# A minibinder against 2-dehydropantoate 2-reductase

The starting design is a 67-residue minibinder whose second and third helices rest against 2-dehydropantoate 2-reductase, while its C-terminal tail runs between the target's loops and helices. All structures and changes in binding here come from computation, not experiment.

Target: MENTRSIGILGAGAMGTLFGARLARIGLDVTLVDVNDELLQALNRDGARCHTDEGLLQARVRAARAEQLTAGPALWLVFTKSAHTRAALQGIAHLIGPDTHFLSLQNGIGHADVLREMVPLERIALGVTTWPARVMSPGEVSSMGQGGIRFMPCDGQRSAVFDLLAEDLNRAGMHCSIDPQVQEAIWEKLAFNAAFNGVCAVTRQTVDGLANPQGEALLQRVLDEVLSVAHAHGVAASAERVGAAVRDALDHHRGHQPSMLQDLLAGRATETGAIHGAVLQVADRLGIAVPVTRTLHALVSLSGNAGAVAPR

Starting design: EFTEEEREFLRSLSDEEFEELLREMREEFLEEEGDDPDKMEPFDALMTGLMREYYYENGYNPWLDEN

Predicted structure:
């Protein structure tokens, strides 16, 4: 008799639905947790639906509010927006046991500090994903293109739980590696996001709107600041890799709105706290000035405040 | 397969306009044909094809598009 392995996914947005569909397709018992009832109903009715290079991937999942669950998996993927992660973790606190493990592939940094409120660091892993995912409708996502996953347990040690997770992600076709150098990738993506998401959100520009001398200079200033913080923090994030990624985005993306701009326009909370705010926290601890990044953080935060002037 | 005219039209859309197009197509399909499983599979294939055409032609970047 085979035991079906189970996995919990905290947050059923674009990434949660993508990972849920792919893991359910290979036979894992997937539970998605969210607070959006329309989304939960769609997921339970239709399964998780993901349009991929190979066609529509559709797989049965269970979707529930945290309070509806009396037992939970020993392994969770965290895909909540950073502003909601602590509340979501508190909502599943009754499901957390002595063997519960978490992987966060969320944007930004600082997630281990929140997760360690629930479990010790040896049961937490952090990483980065480059898999595309975009919500098309409730429970339906688009994932056109190829990506990868790199992660490492926070204590720097391999474990059976995380080794098996990497194996499952690879069986799901998601190109996963356990990578002791993952902090370089996390900070490189952080620098990219701090620059593009921040500048596009403040200026209400699409990516191609920054492909000019003023936009490129501003992006470069943010990159330089974030990379200087990474280097002082002991992370050898590559200016060359980040610069290449920025050039690629400027050359190949027409009319694209980065996720922070999308959030701002929709009146949703942005991830500026986990992106810009988290850089500022590290910079302040190290005594490093990051004035452009600090200004972007303030401007994005003010642009999202409830007291902002509303269109008439 | 998509015609050159269709490809050019898709390339002209912003992400927001493309998402609206898909939503409208889904609503129309569901109103007219949505309870027939034999018609759902071809519709899903059409939706996958539109997404493939739009996102590959517009240079999707996963660092920008996480939700």
């Amino acid at each position: 008799m085979e035991n079906t392995r189970s996995i919990g996914i905290l947050g059923a947005g674009a990434m949660g639905t993508l990972f849920g569909a792919r893991l359910a397709r290979i036979g894992l018992d997937v539970t998605l947790v969210d607070v959006n009832d329309e989304l939960l109903q769609a997921l339970n009715r239709d399964g998780a639906r993901c349009h991929t290079d190979e066609g529509l991937l559709q797989a049965r999942v269970r979707a529930a509010r945290a309070e509806q669950l009396t037992a939970g998996p020993a392994l969770w993927l965290v895909f909540t927006k950073s502003a909601h992660t602590r509340a979501a973790l508190q909502g599943i606190a009754h499901l957390i046991g002595p063997d519960t493990h978490f992987l966060s592939l969320q944007n930004g940094i600082g997630h281990a500090d929140v997760l360690r409120e629930m479990v010790p660091l040896e049961r937490i892993a952090l990483g980065v994903t480059t898999w595309p995912a975009r919500v098309m409708s409730p429970g339906e996502v688009s994932s056109m293109g190829q990506g990868g996953i790199r992660f490492m347990p926070c204590d720097g040690q391999r474990s059976a739980v995380f080794d098996l997770l990497a194996e499952d992600l690879n069986r799901a076709g998601m190109h996963c590696s356990i990578d002791p150098q993952v902090q370089e990738a996390i900070w490189e993506k952080l620098a990219f996001n701090a620059a593009f998401n921040g500048v596009c959100a403040v200026t209400r520009q699409t990516v191609d709107g920054l492909a000019n001398p003023q936009g490129e200079a501003l992006l470069q200033r943010v990159l330089d600041e974030v990379l200087s913080v990474a280097h002082a923090h002991g992370v050898a994030a590559s200016a060359e890799r980040v610069g290449a990624a920025v050039r690629d985005a400027l050359d190949h993306h027409r009319g694209h709105q980065p996720s922070m701009l999308q959030d701002l326009l929709a009146g949703r909370a942005t991830e500026t706290g986990a992106i810009h705010g988290a850089v500022l926290q590290v910079a302040d601890r190290l005594g490093i000035a990051v004035p452009v990044t600090r200004t972007l953080h303030a401007l994005v935060s003010l642009s999202g405040n409830a007291g902002a002037v509303a269109p008439r | 397969e998509f015609t050159e005219e269709e490809r050019e039209f898709l390339r002209s859309l912003s992400d927001e306009e493309f998402e609206e197009l898909l939503r409208e197509m889904r609503e129309e399909f569901l109103e007219e044909e949505g309870d027939d499983p034999d018609k759902m599979e071809p519709f899903d294939a059409l939706m996958t094809g539109l997404m493939r055409e739009y996102y590959y032609e517009n240079g999707y970047n996963p660092w920008l598009d996480e939700n």

Binder helix 2 forms salt bridges with target R134 and E140, and helix 3 lies across target H51, M136 and M144. In the tail, W63 and L64 both meet target F192. Each step modifies the incumbent, the best design so far, and is judged against it. Replacements always refer to the binder.

## The tail and its supporting helices

Step 1. On helix 2, E19 pairs with target R134. In the tail, L64 nestles among target F192, V207, H256 and P258, and N67 grazes target M15. How do E19I, L64A and N67L together change binding?

Prediction: They erode it severely. I19 meets target M136 and L67 meets target M15, F79 and Q106, but A64 only brushes target F192, and neither position 19 nor D65 still pairs with target R134. An emptied pocket and lost salt bridges probably outweigh the new contacts.

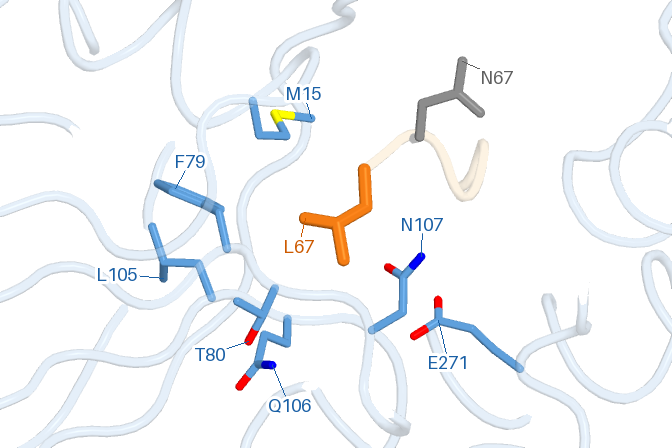
N67L near target M15, F79 and Q106, with the old side chain gray, the new one orange and target residues blue. Only one of the repeated predictions is pictured each time, with dashes for its possible hydrogen bonds; the text follows the consensus of the predictions, so the two can differ.

Step 2. On helix 3, Y55 lies against target R134 and M144, and Y56 hydrogen-bonds to target D53. L64 occupies its pocket. Would Y55F, Y56W and L64R improve on the incumbent?

Prediction: No, this is a setback. F55 adds target M136 and S142, W56 has no lasting contact, and R64 keeps only target H256. A charge probably suits this largely nonpolar pocket poorly, though the replacements are not separated.

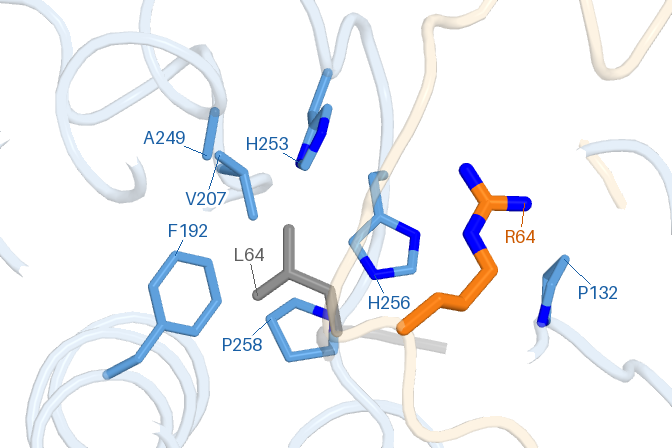
L64R with target F192, V207, H256 and P258.

Step 3. E19 pairs with target R134, M51 on helix 3 rests against target H51, M136 and M144, and W63 sits beside target K189, F192 and A245. Is combining E19W, M51V and W63R a good or bad idea?

Prediction: A bad one; binding drops sharply. The variant cannot be placed reliably, so its contacts are unknown. Trading an aromatic ring for a positive charge beside target K189 is one plausible cause.

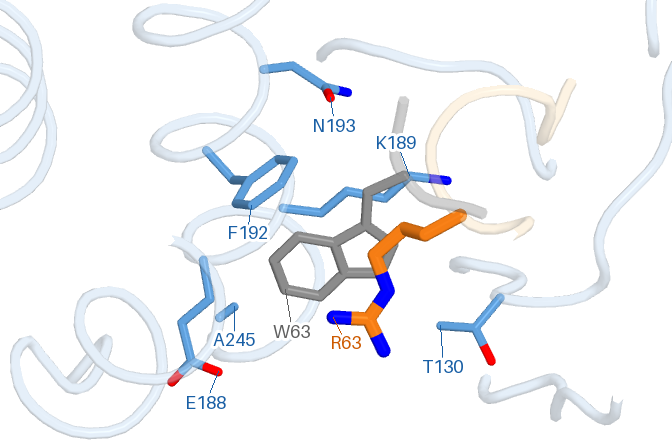
W63R, with the variant laid onto the earlier design's pose, near target E188, K189 and F192.

Step 4. D15 on helix 2 pairs with target R134, Y56 bonds to target D53, and E66 in the tail touches target M15 and pairs with target K189. What do D15V, Y56R and E66Q do to binding?

Prediction: They boost it, and this variant becomes the incumbent. V15 lies against target R134 and H256, while R56 has no stable partner. Q66 hydrogen-bonds to target K189 and the backbone of target T129 and W131. An amide can donate hydrogen bonds as well as accept them, which may help, but the credit belongs to the set.

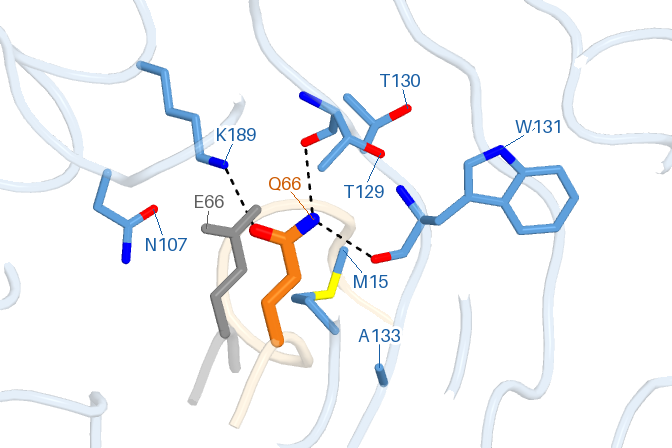
E66Q with target T129, W131 and K189.

Step 5. S12 on helix 1 skims target R254. On helix 3, D44 pairs with target R49 and Y55 touches target M144. Would S12R, D44Y and Y55F make a better binder?

Prediction: No, a weaker one. R12 makes a backbone hydrogen bond with target R254, and F55 keeps target M144. Y44 lies against target H51, L56 and E140 but gives up the salt bridge, a possible source of the loss.

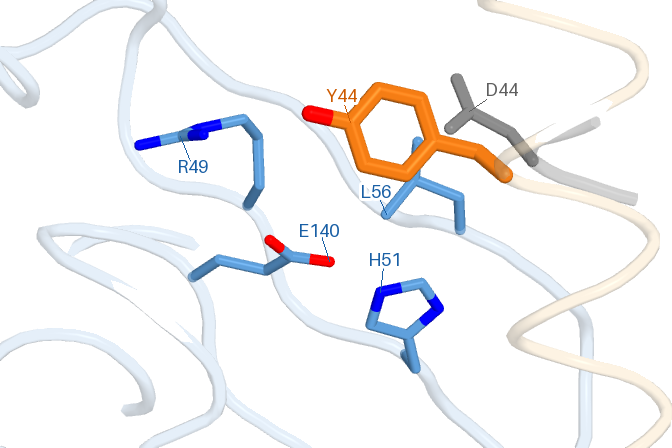
D44Y with target R49, H51, L56 and E140.

## Around target R134 and H256

Step 6. R26 on helix 2 pairs with target E140, and N58 on helix 3 grazes target H252. In the tail, D65 pairs with target R134 and hydrogen-bonds to target H256. Are R26N, N58R and D65N a good idea?

Prediction: No, binding falls steeply. N26 and R58 hardly reach the target. N65 still hydrogen-bonds to target R134 and H256 but carries no charge. The lost salt bridges at positions 26 and 65 are likely contributors.

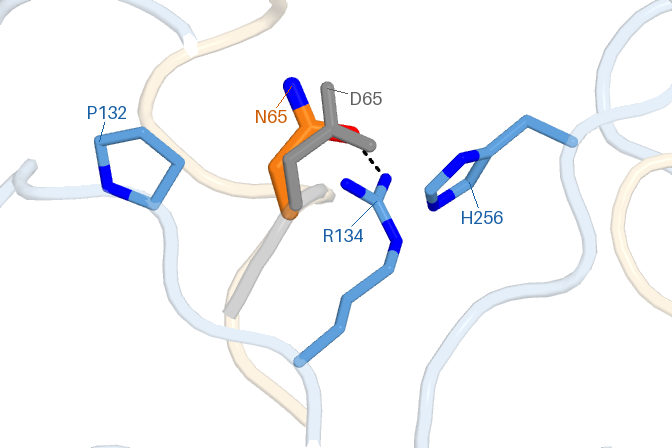
D65N with target P132, R134 and H256.

Step 7. D65 holds target R134 and H256, and its backbone bonds to that of target A133. How does D65S alone affect binding?

Prediction: It weakens it greatly. S65 keeps the backbone bond and touches target P132, but loses target R134 and H256. In this incumbent, nothing appears to make up for the missing carboxylate.

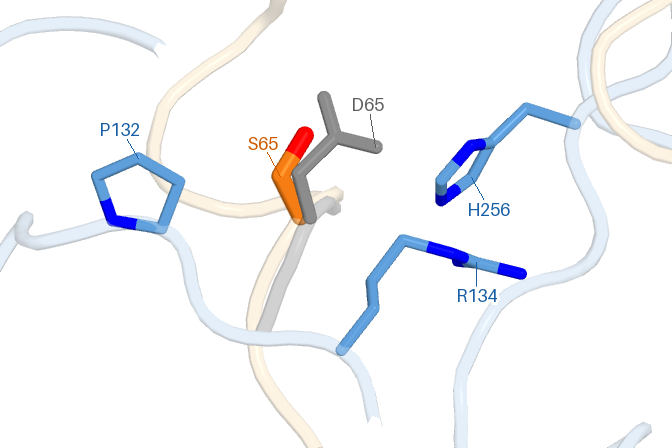
D65S with target P132, R134 and H256.

Step 8. L64 sits among target F192, V207, H253 and H256. Would L64F be an improvement?

Prediction: No, binding declines. F64 reaches further, to target F196, A249 and P258, but D65 loses its bonds to target A133 and R134. The larger ring seems to displace the neighbouring tail.

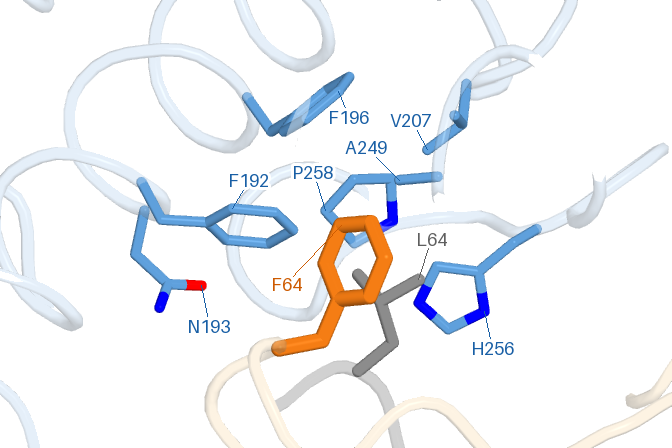
L64F with target F192, F196, V207 and A249.

## The first and second helices

Step 9. V15 rests against target R134 and H256. Is V15H good or bad for binding?

Prediction: Bad; affinity falls. H15 keeps target H256 and gains a backbone bond with target R254, but leaves target R134, while binder E16 loses target Q257. A compact nonpolar side chain may fit better here.

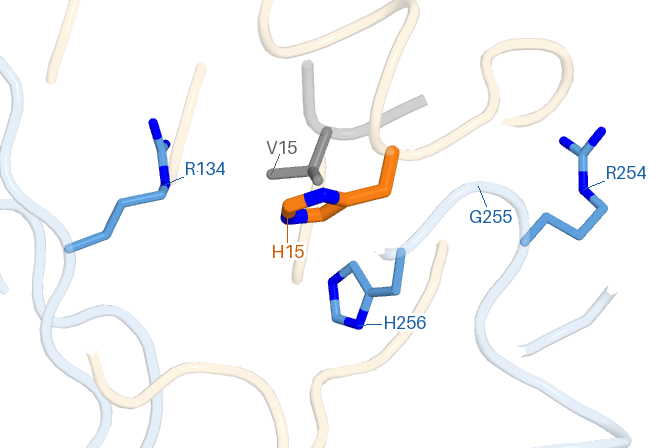
V15H with target R134, R254 and H256.

Step 10. R11 on helix 1 makes a hydrogen bond with target R254 that involves the backbone. How does R11I change binding?

Prediction: It erodes it. I11 has no lasting contact, and V15 loses target R134. Isoleucine may shift how these helices sit, though the contacts offer only a partial explanation.

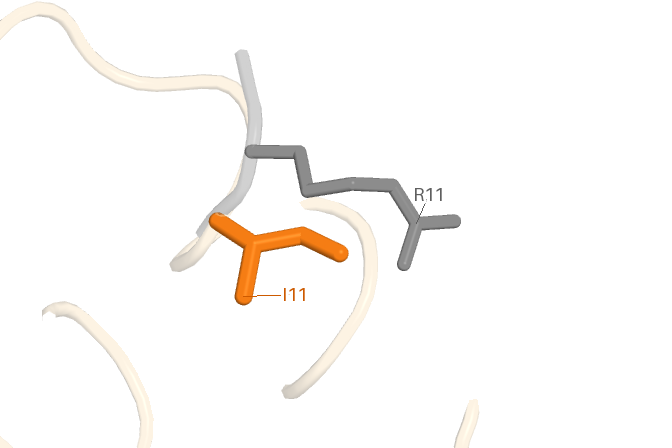
R11I, with no target residue close enough to be drawn.

## The tip of the tail

Step 11. N67 shares a backbone bond with target A133 and touches target R134 and S259. Would N67Q improve on the incumbent?

Prediction: Yes, it is an improvement and is carried forward. Q67 keeps target A133 and R134 and adds hydrogen bonds to target Q262 and the backbone of target V135. The extra methylene probably brings the amide within reach of them.

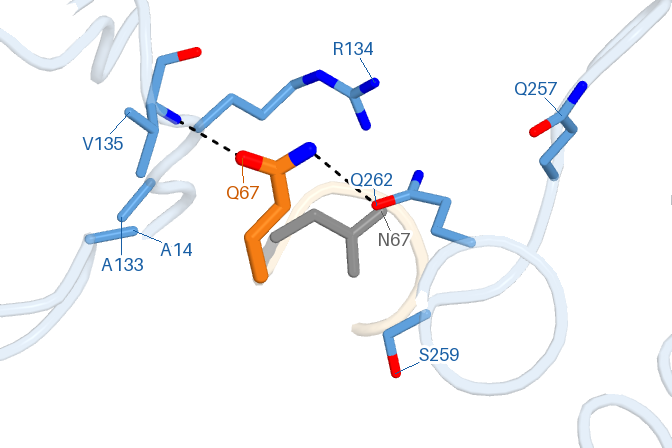
N67Q with target A133, V135 and Q262.

Step 12. Q66 bonds to target K189 and the backbone of target T129 and W131. Is Q66N a good or bad idea?

Prediction: A bad idea; binding drops. N66 keeps those bonds, but its neighbours lose contacts: L64 with target P258, D65 with target H256, and Q67 with target A133. The shorter side chain may pull the tail out of position.

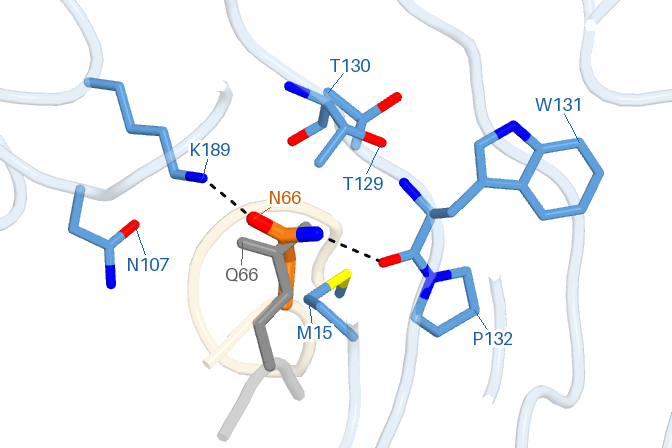
Q66N with target T129, W131 and K189.

## The helical face and its surroundings

Step 13. E19 and D65 both pair with target R134, and M51 touches target H51, M136 and M144. What do E19Y, M51L and D65S do to binding?

Prediction: They leave it about as is, and the incumbent stays. Y19 lies against target R134 and M136 and hydrogen-bonds to target S142. L51 keeps methionine's partners and adds target S142, while S65 touches only target P132. Since D65S alone was costly in step 7, the helical replacements may compensate, although the incumbent has also gained Q67 since then.

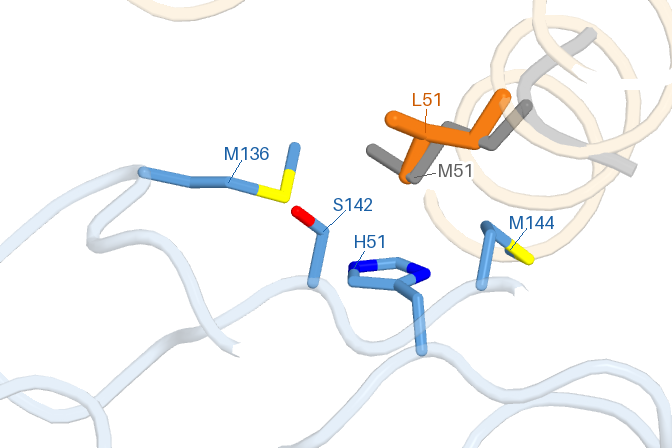
M51L with target H51, M136, S142 and M144.

Step 14. V15 still lies against target R134 and H256. Would V15E give a better binder?

Prediction: No, it is a setback. E15 pairs with target R134 and bonds to target H256, but binder E16 loses its own salt bridge to that arginine and its contact with target Q257. The adjacent acids probably compete for one partner.

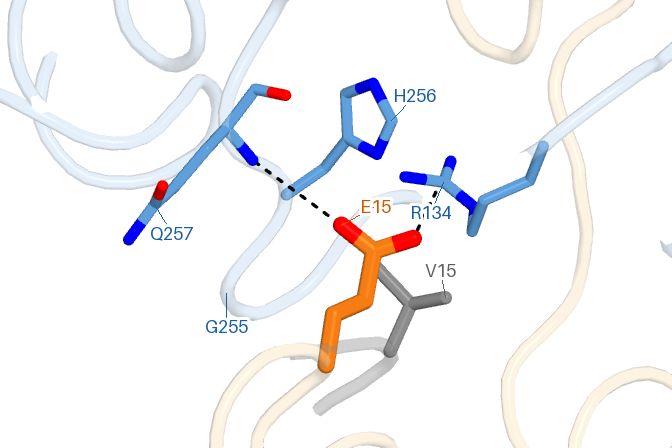
V15E with target R134, H256 and Q257.

Step 15. M40 on helix 3 has no persistent target contact. Is M40K good or bad for binding?

Prediction: Neither, really; binding holds steady and the incumbent stays. K40 comes near the like-charged target R49, but at the interface's edge a flexible lysine can probably avoid much repulsion.

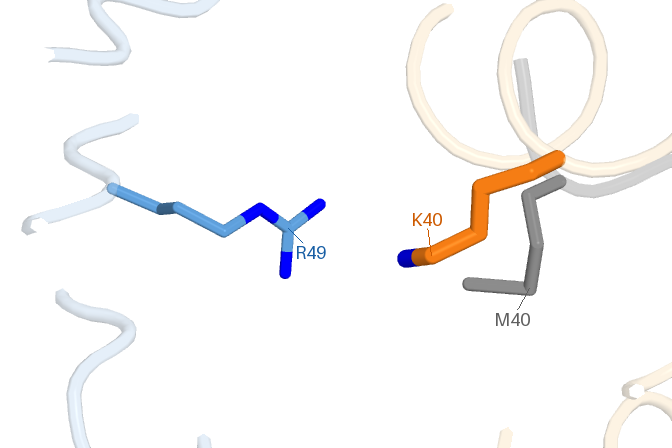
M40K near target R49.

## The pocket at target F192

Step 16. L64 sits among target F192, V207, H253, H256 and P258. How does L64F change binding now that Q67 is present?

Prediction: It erodes it severely. F64 again reaches target F196 and A249, while D65 loses its bond to target H256 and Q67 its bond to target V135. As in step 8, the added bulk appears to disturb the tail's hydrogen bonds.

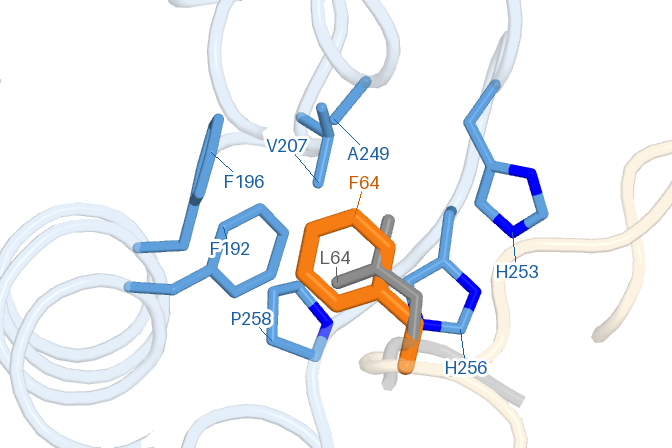
L64F with target F196, A249, H256 and P258.

## What this target wants

The best design carries D15V, Y56R, E66Q and N67Q. It is predicted to bind far better than the start, with a confidently modelled interface.

Final design: EFTEEEREFLRSLSVEEFEELLREMREEFLEEEGDDPDKMEPFDALMTGLMREYYRENGYNPWLDQQ

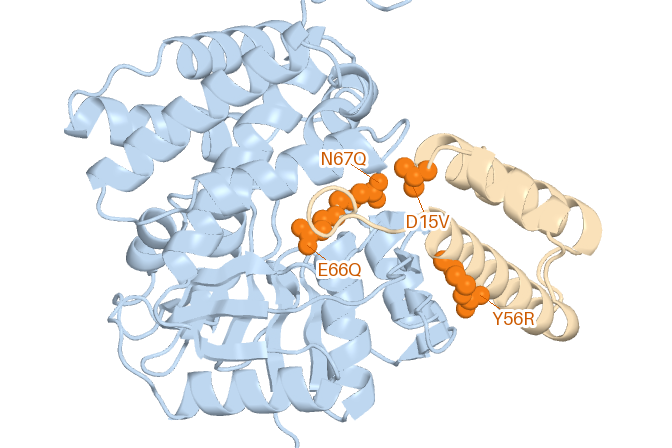
The whole final complex, with the target pale blue, the binder pale orange and the side chains that differ from the start as orange spheres.

The predictions favor a closely fitted tail. Position 64 wants a medium hydrophobic side chain: leucine beats phenylalanine, and variants carrying alanine or arginine also lose. W63 is worth keeping beside target F192, though it is never changed alone. Aspartate at 65 links target R134 and H256, and its loss is tolerated only alongside other replacements. At 66 and 67, glutamine outperforms asparagine, apparently by reaching the target's backbone while leaving the tail in place.

On the helices, the predictions favor compact, nonpolar valine at 15 over histidine or glutamate, arginine over isoleucine at 11, and a hydrophobic residue at 51 against target M136 and M144. The salt bridges from R26 and D44 are sensible to retain, though neither is tested separately. Above all, they argue against adding bulk or charge that gains local contacts at the expense of a neighbour's bonds.